The target is a response regulator from Pedobacter.

Target sequence: MRKEIFLIDDDEYSLFINREIIAEHTDLPIKCFNSGIRGLEYLQSEQSVEQVLLFLDLNMPQMNGWEVLEAISSLDTKTGIQVYILSSSVDIKDQLRAQDHNLVKEYILKPLESEVAKNILT

Starting nanobody, numbered sequentially along the chain: QVQLQESGGGLVQPGGSLRLSCAASGRIGGNYTFSWFRQAPGKEREFVAVASWSGGSTFYADSVQGRFTVSRDDAKNTVYLQMNSLKPEDTAVYYCAIMVEDDLGVLDFYWGQGTQVTVSA

Folding the sequences together gives this model.
């Protein structure tokens, strides 16, 4: 099974840090995108990935994480996508909304800790 | 593809200055983001500074704010970290990293091998 890890976050500092933490716990390919639009364009393209674990930021300009989730739910793709929200938002409404979304496996508050990444990836 | 080599590390007394360089072996273009990280013995790698190409913005870790400055010279394919007013707690291996968007919108990351900076009386 071809499985890959995607990170979508407009904060380039967060991308550098979180990619490093994730790479410590897996040999799976990691693809990073600095916007929701970039990530969606890639997921809509023809690609051979069968399963994606997506770490997704919520607060992004132009297309926020909730809009990305909605677009992913509407994709006509055979790729299985499982989402881990990785956000600074402590708003209980965001956490409850994530809990109710069938694609979302976990809501993770930033910063991503190495032990949390280990538990998800092992 | 792109390889990064840091230089300019060394031993310096507290209050001194060093300038780290990070030379890229390939063409990286003008549309790249670069960052400096460091790792002290027995500690996790920590962020030092980042400079984004798209916003012109820079951001520094609180521990180095006002003392460290990042810059780049695209003609030399080189990025820099100017470190002033150095303290013993700045002792670490310093790494540069760059992030470049490819034709598919995927960000490619390149890391240097690191250069040692030691600040001691």
């Amino acid at each position: 099974m071809r499985k890959e890890i995607f990170l979508i976050d407009d904060d380039e500092y967060s991308l550098f840090i979180n990619r490093e933490i994730i790479a410590e716990h897996t040999d799976l390919p990691i693809k990073c995108f600095n916007s929701g639009i970039r990530g969606l364009e890639y997921l809509q393209s023809e690609q051979s990935v069968e399963q994606v674990l997506l770490f997704l930021d919520l607060n992004m300009p132009q297309m926020n994480g909730w809009e990305v989730l909605e677009a992913i739910s509407s994709l006509d793709t055979k790729t299985g996508i499982q989402v881990y929200i990785l956000s600074s938002s402590v708003d209980i409404k965001d956490q409850l909304r994530a809990q109710d979304h069938n694609l979302v496996k976990e809501y993770i508050l930033k910063p991503l800790e190495s032990e949390v990444a280990k538990n998800i990836l092992t | 593809q792109v390889q990064l080599q840091e230089s300019g590390g060394g031993l310096v007394q507290p209050g001194g200055s060093l300038r780290l360089s990070c030379a890229a072996s390939g063409r990286i273009g003008g549309n790249y983001t670069f960052s400096w990280f460091r790792q002290a013995p027995g500690k996790e790698r920590e962020f030092v500074a980042v400079a984004s190409w798209s916003g012109g913005s820079t951001f520094y870790a609180d521990s180095v704010q006002g003392r460290f400055t990042v810059s780049r010279d695209d003609a030399k394919n080189t990025v820099y970290l100017q470190m002033n007013s150095l303290k013993p707690e700045d002792t670490a291996v310093y790494y540069c990293a760059i992030m470049v968007e490819d034709d598919l919108g995927v960000l490619d990351f390149y890391w240097g091998q690191g250069t040692q900076v030691t600040v001691s009386a």

All structures and effects described here were predicted by computation and judged at the binding interface; none was measured.

The first candidate, E101Q+G105A in the nanobody's CDR3, was predicted to bind more weakly than the starting design, which remained the template. E101 had formed a salt bridge with target R38, whereas glutamine offered only a hydrogen bond. A105 added contact with the same arginine, but this may not have repaid the lost charge pairing.

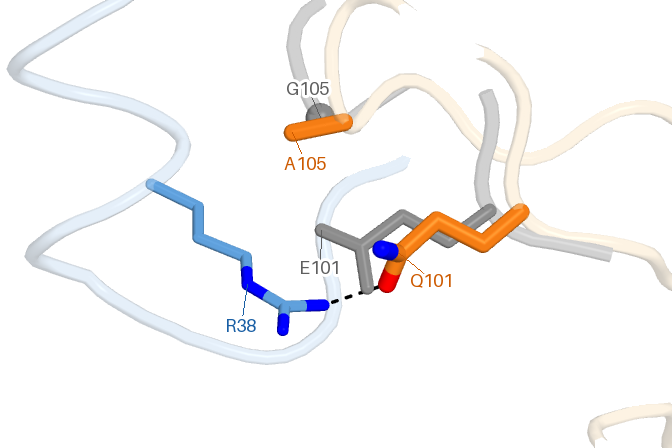
E101Q+G105A beside target R38, with old side chains gray, new ones orange and target residues blue. Here and below, any dashes link polar atoms that lie close in one sampled model; the description keeps to bonds found in a majority of the models.

A97V+G105L, also in CDR3, weakened predicted binding and was set aside. Valine touched target F16 as alanine had, and leucine leaned against target R38, which glycine had only grazed. Binder F109, however, lost contact with target L15, so the added bulk may have shifted the loop.

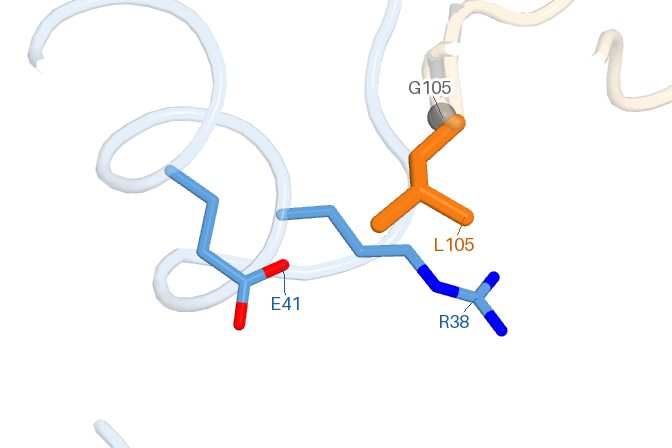
G105L near target R38 and E41.

With T33S+W53R, in CDR1 and CDR2, the nanobody was predicted to bind more tightly, and this became the template. The contacts did not explain the gain. Serine gave up threonine's hydrogen bond to target E12, while arginine, replacing a tryptophan with no lasting contact, only brushed that glutamate. A positive charge near E12 may have helped.

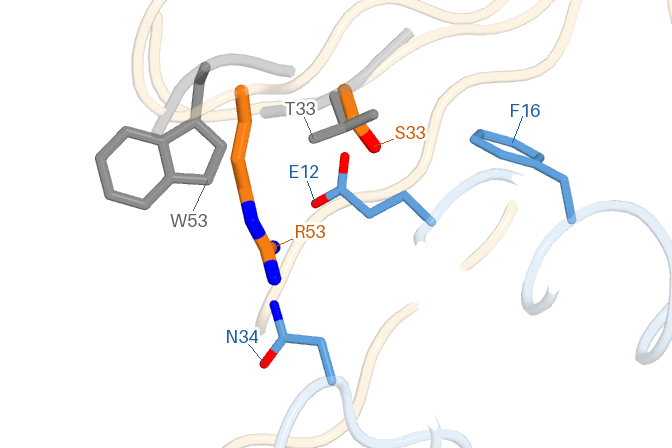
T33S+W53R with target E12, F16 and N34.

S33R+L107Y was predicted to bind far more weakly and could not be placed reliably on the target. In the template, CDR3 residue L107 made a backbone-to-backbone hydrogen bond with target C32 and nestled against target C32, F33 and N34. Either enlarged side chain may have lacked room.

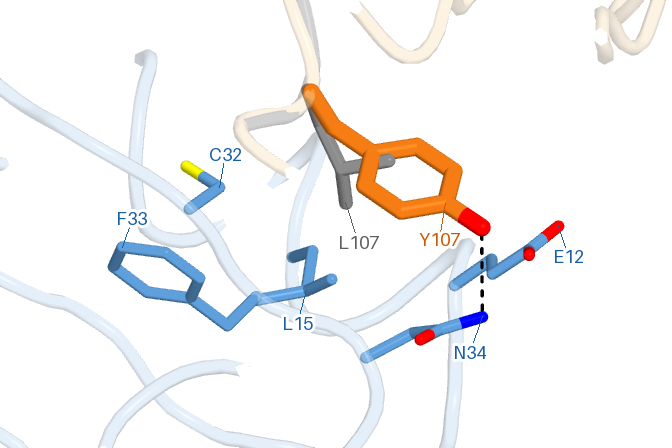
L107Y with target E12, L15, C32, F33 and N34.

Predicted binding also fell sharply for S52Y+R53S+D108N. In CDR2, tyrosine merely skimmed target E12, as serine had, and position 53 lost its faint contact there. CDR3 position 108 had no persistent partner in either form. Framework residue F37 parted from target I17, but these small changes hardly accounted for so large a drop.

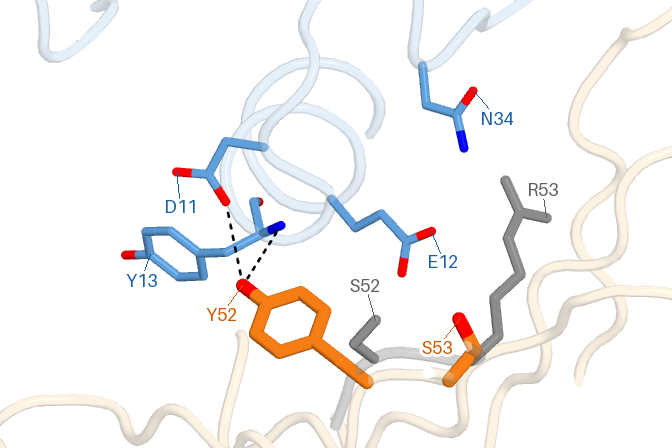
S52Y+R53S near target D11, E12, Y13 and N34.

The candidate R53I+E101D+L107F was expected to bind much more weakly, and its binding geometry was uncertain. Aspartate kept the charge that had paired with target R38 but shortened its reach, while phenylalanine put a rigid ring where leucine had fitted. Neither effect could be separated from the loss of binder R53.

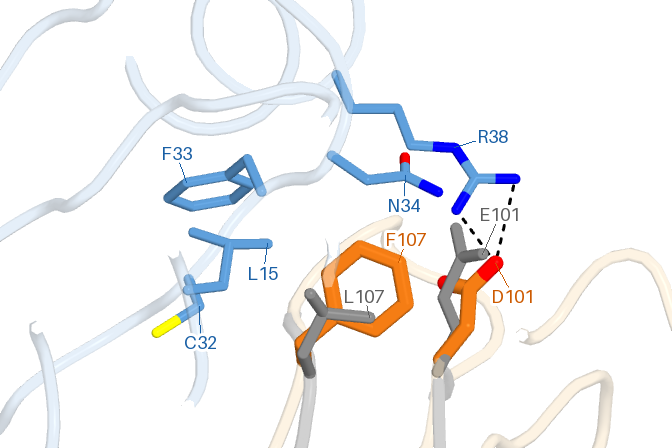
E101D+L107F with target L15, C32, F33, N34 and R38.

F34W+S52Y likewise gave far weaker predicted binding, with no dependable model of the complex. Binder F34 in CDR1 had scarcely reached target F16, and S52 had scarcely reached target E12. Position 34 usually faces a nanobody's core, so tryptophan may have disturbed the loop's support.

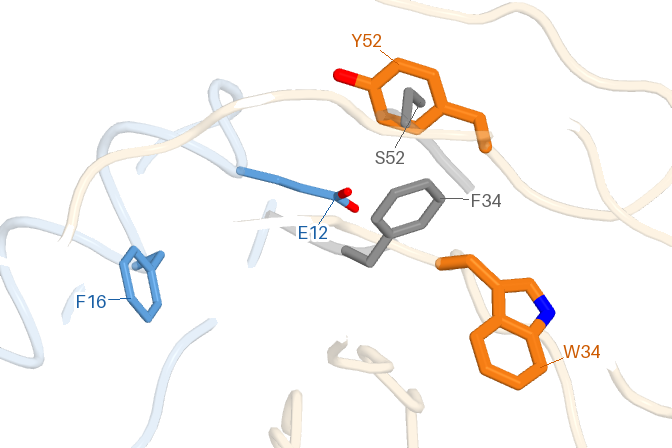
F34W+S52Y near target E12 and F16.

For S35W+M99K, the prediction was much weaker binding and an unresolved orientation. Binder S35 in CDR1 and M99 in CDR3 had both rested against target F16, with methionine also reaching E12 and L15. Introducing a large ring and a charge plausibly spoiled this close, mostly nonpolar fit.

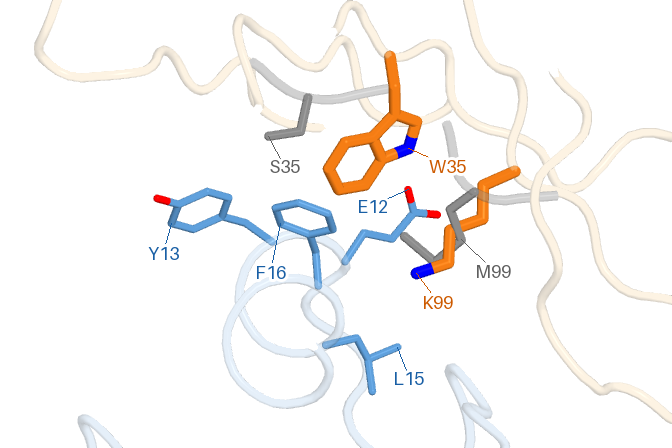
S35W+M99K with target E12, Y13, L15 and F16.

S35Y+M99V+F109M was also predicted to bind far more weakly. Y35 hydrogen-bonded to target E12 but no longer lay against F16. Binder M99 and F109 had together covered target E12, L15, F16, R19 and C32, whereas their replacements retained only F16. Binder A97 lost that ring too, suggesting that a new hydrogen bond was poor compensation for broad nonpolar coverage.

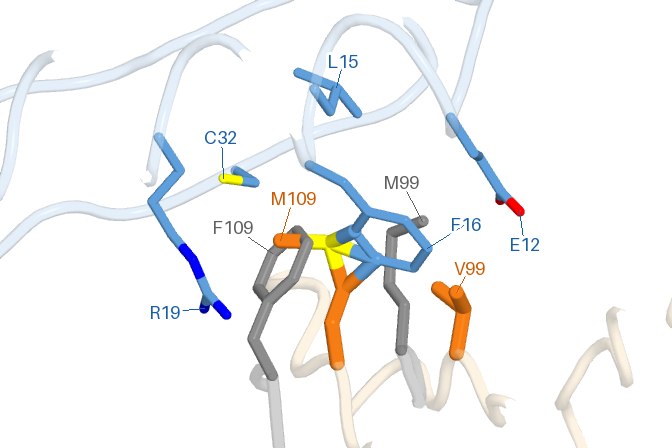
M99V+F109M with target E12, L15, F16, R19 and C32.

A steep loss of predicted affinity followed F34K+F109L. Leucine still met target F16 and R19 but, like methionine before it, missed L15 and C32, so the aromatic ring seemed necessary to span this patch. Lysine found no stable partner on the target and may have unsettled the nanobody's core.

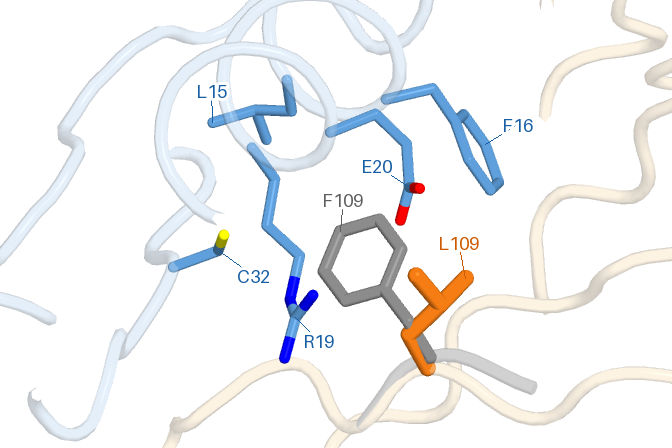
F109L with target L15, F16, R19, E20 and C32.

S33A+S52Y was predicted to bind more tightly and became the new template. Both serines had made only glancing contacts. Now alanine sat against target E12, while tyrosine touched D11 and E12 and hydrogen-bonded to D11. Binder R53 also engaged E12 in this design, including through a salt bridge. S52Y had appeared in two weaker candidates that kept S33, so its value apparently depended on the accompanying residues.

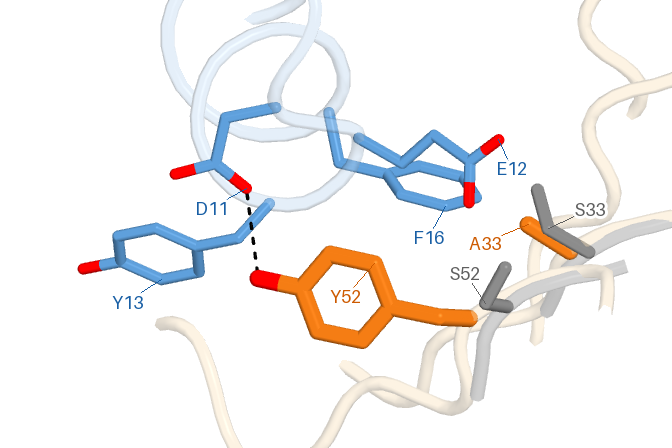
S33A+S52Y with target D11, E12, Y13 and F16.

The CDR3 swaps M99T+E101R+V106F left predicted binding far weaker, with no trustworthy placement. Threonine shortened the side chain that had covered target L15 and F16, and arginine put a like charge opposite target R38. Phenylalanine enlarged a valine that had fitted among target K31, F33 and Y42. Any of these could have contributed.

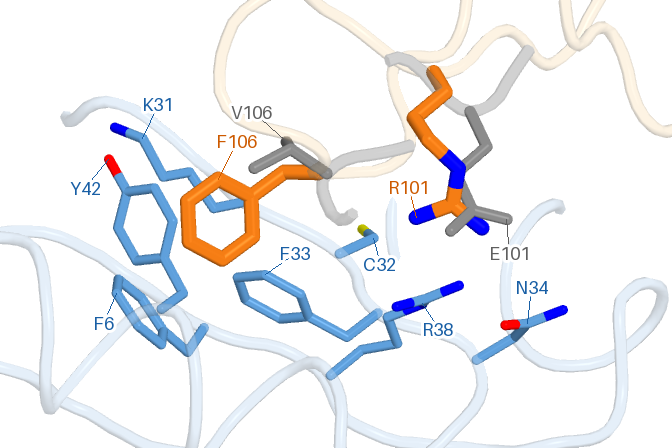
E101R+V106F, laid onto the template's pose, with target K31, F33, R38, Y42 and their neighbors.

A33S+V50R+L107N was predicted to bind much more weakly. S33 gained a hydrogen bond to target E12, and R50 in CDR2 formed a salt bridge with it, but valine's contacts with target Y13 and F16 disappeared. N107 preserved the backbone bond to target C32 and added another hydrogen bond there, yet lost leucine's packing. Binder Y52 also released target D11. The new polar bonds seemed not to offset these losses.

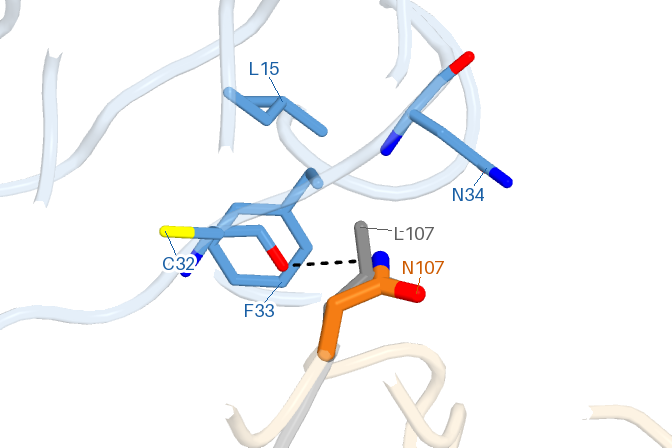
L107N with target L15, C32, F33 and N34.

With the CDR2 pair R53H+F59L, predicted affinity again dropped steeply. Arginine had held target E12 through a salt bridge and a backbone hydrogen bond, whereas histidine made no lasting contact. Leucine still touched target Y13, but binder A33 lost E12 and V50 lost F16, suggesting a wider loosening.

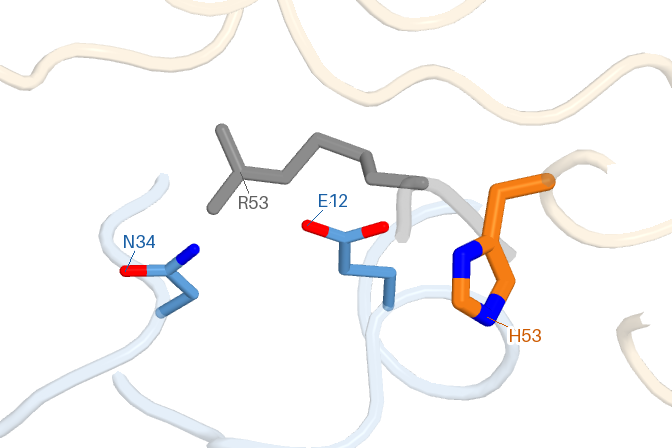
R53H near target E12 and N34.

The candidate R53S+L104R+D108N was predicted to bind more tightly and took over as the template. Serine surrendered the salt bridge to target E12 but kept the backbone hydrogen bond and made one of its own. In CDR3, R104 preserved leucine's contact with target Y42 while adding a hydrogen bond to S45 and a salt bridge with E46. N108 remained without a partner. R53S and D108N had earlier featured in a much weaker candidate lacking A33 and R104, which suggested that those residues mattered, although no swap was isolated.

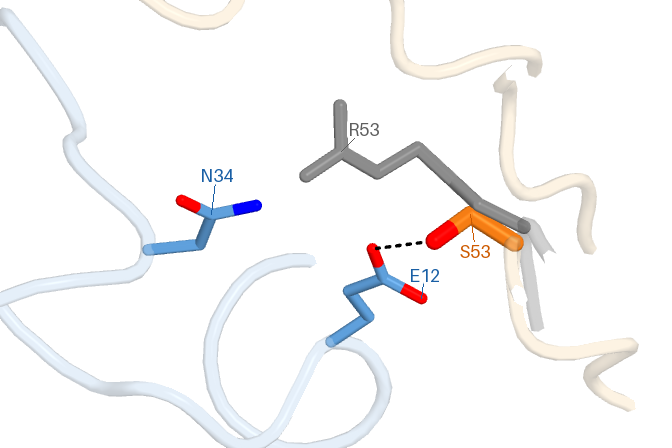
R53S near target E12 and N34.

Y52W+V106H+L107F was expected to bind far more weakly, and no convincing complex emerged. Tryptophan lacked the tyrosine hydroxyl available to bond with target D11. The other swaps placed rings where binder V106 and L107 had fitted along target K31 to N34. Every candidate with a ring at either position had lost a reliable pose, which pointed to crowding, though each carried other swaps.

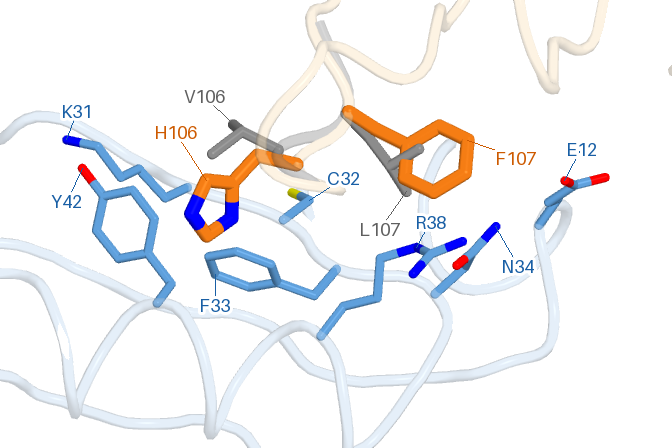
V106H+L107F, laid onto the template's pose, with target K31, C32, F33, N34, Y42 and their neighbors.

Weaker predicted binding came with S53Y+L107N, leaving the template unchanged. Tyrosine hydrogen-bonded to target E12 and lay against it, but the backbone bond from position 53 was gone. Asparagine again bonded to the backbone of target C32 while missing target F33 and N34, so it probably filled this site less well than leucine.

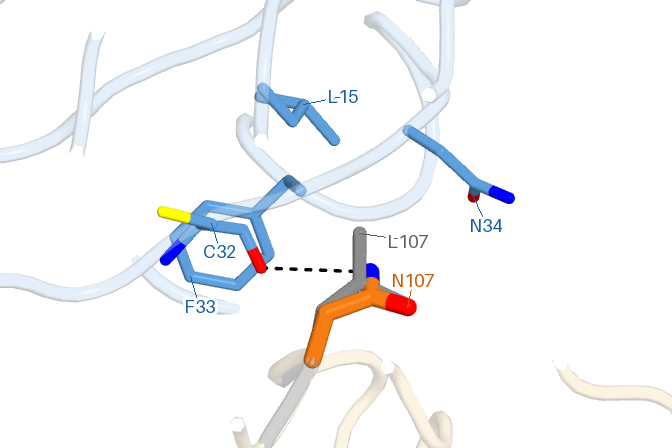
L107N beside target L15, C32, F33 and N34.

The best design overall carried T33A+S52Y+W53S+L104R+D108N and was predicted to bind far more tightly than the starting nanobody.

Final sequence: QVQLQESGGGLVQPGGSLRLSCAASGRIGGNYAFSWFRQAPGKEREFVAVAYSSGGSTFYADSVQGRFTVSRDDAKNTVYLQMNSLKPEDTAVYYCAIMVEDDRGVLNFYWGQGTQVTVSA

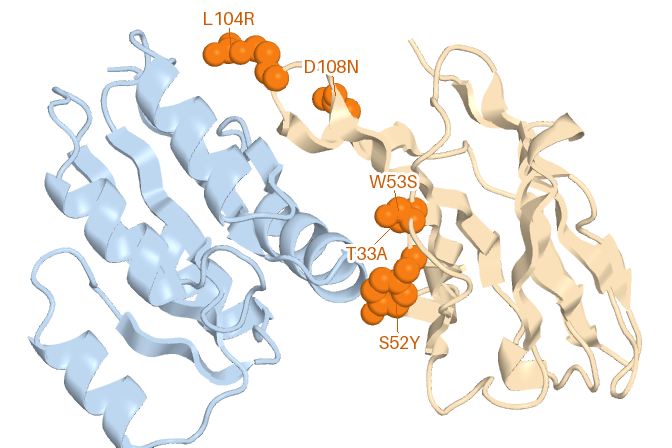
The final complex, with the target pale blue, the nanobody pale orange and side chains that differ from the start shown as orange spheres.

The predictions favored a close, largely nonpolar cover over the target helix bearing Y13, L15, F16 and I17. Binder F37, F47, V50, F59, M99 and F109 supplied most of it, with small residues at 35 and 97. Along the target strand from K31 to F33, they favored aliphatic V106 and L107, together with the backbone hydrogen bond to C32.

Around that center, the favored side chains matched the target's polar groups: Y52 for D11, S53 and neighboring A33 for E12, E101 for R38, and R104 for S45 and E46. Because swaps always came in groups, these preferences remained inferences. The predictions argued against adding bulk at binder positions 35, 106 and 107, replacing F34, shrinking M99 or F109, losing the glutamate at 101, and trading nonpolar contact for extra polar bonds.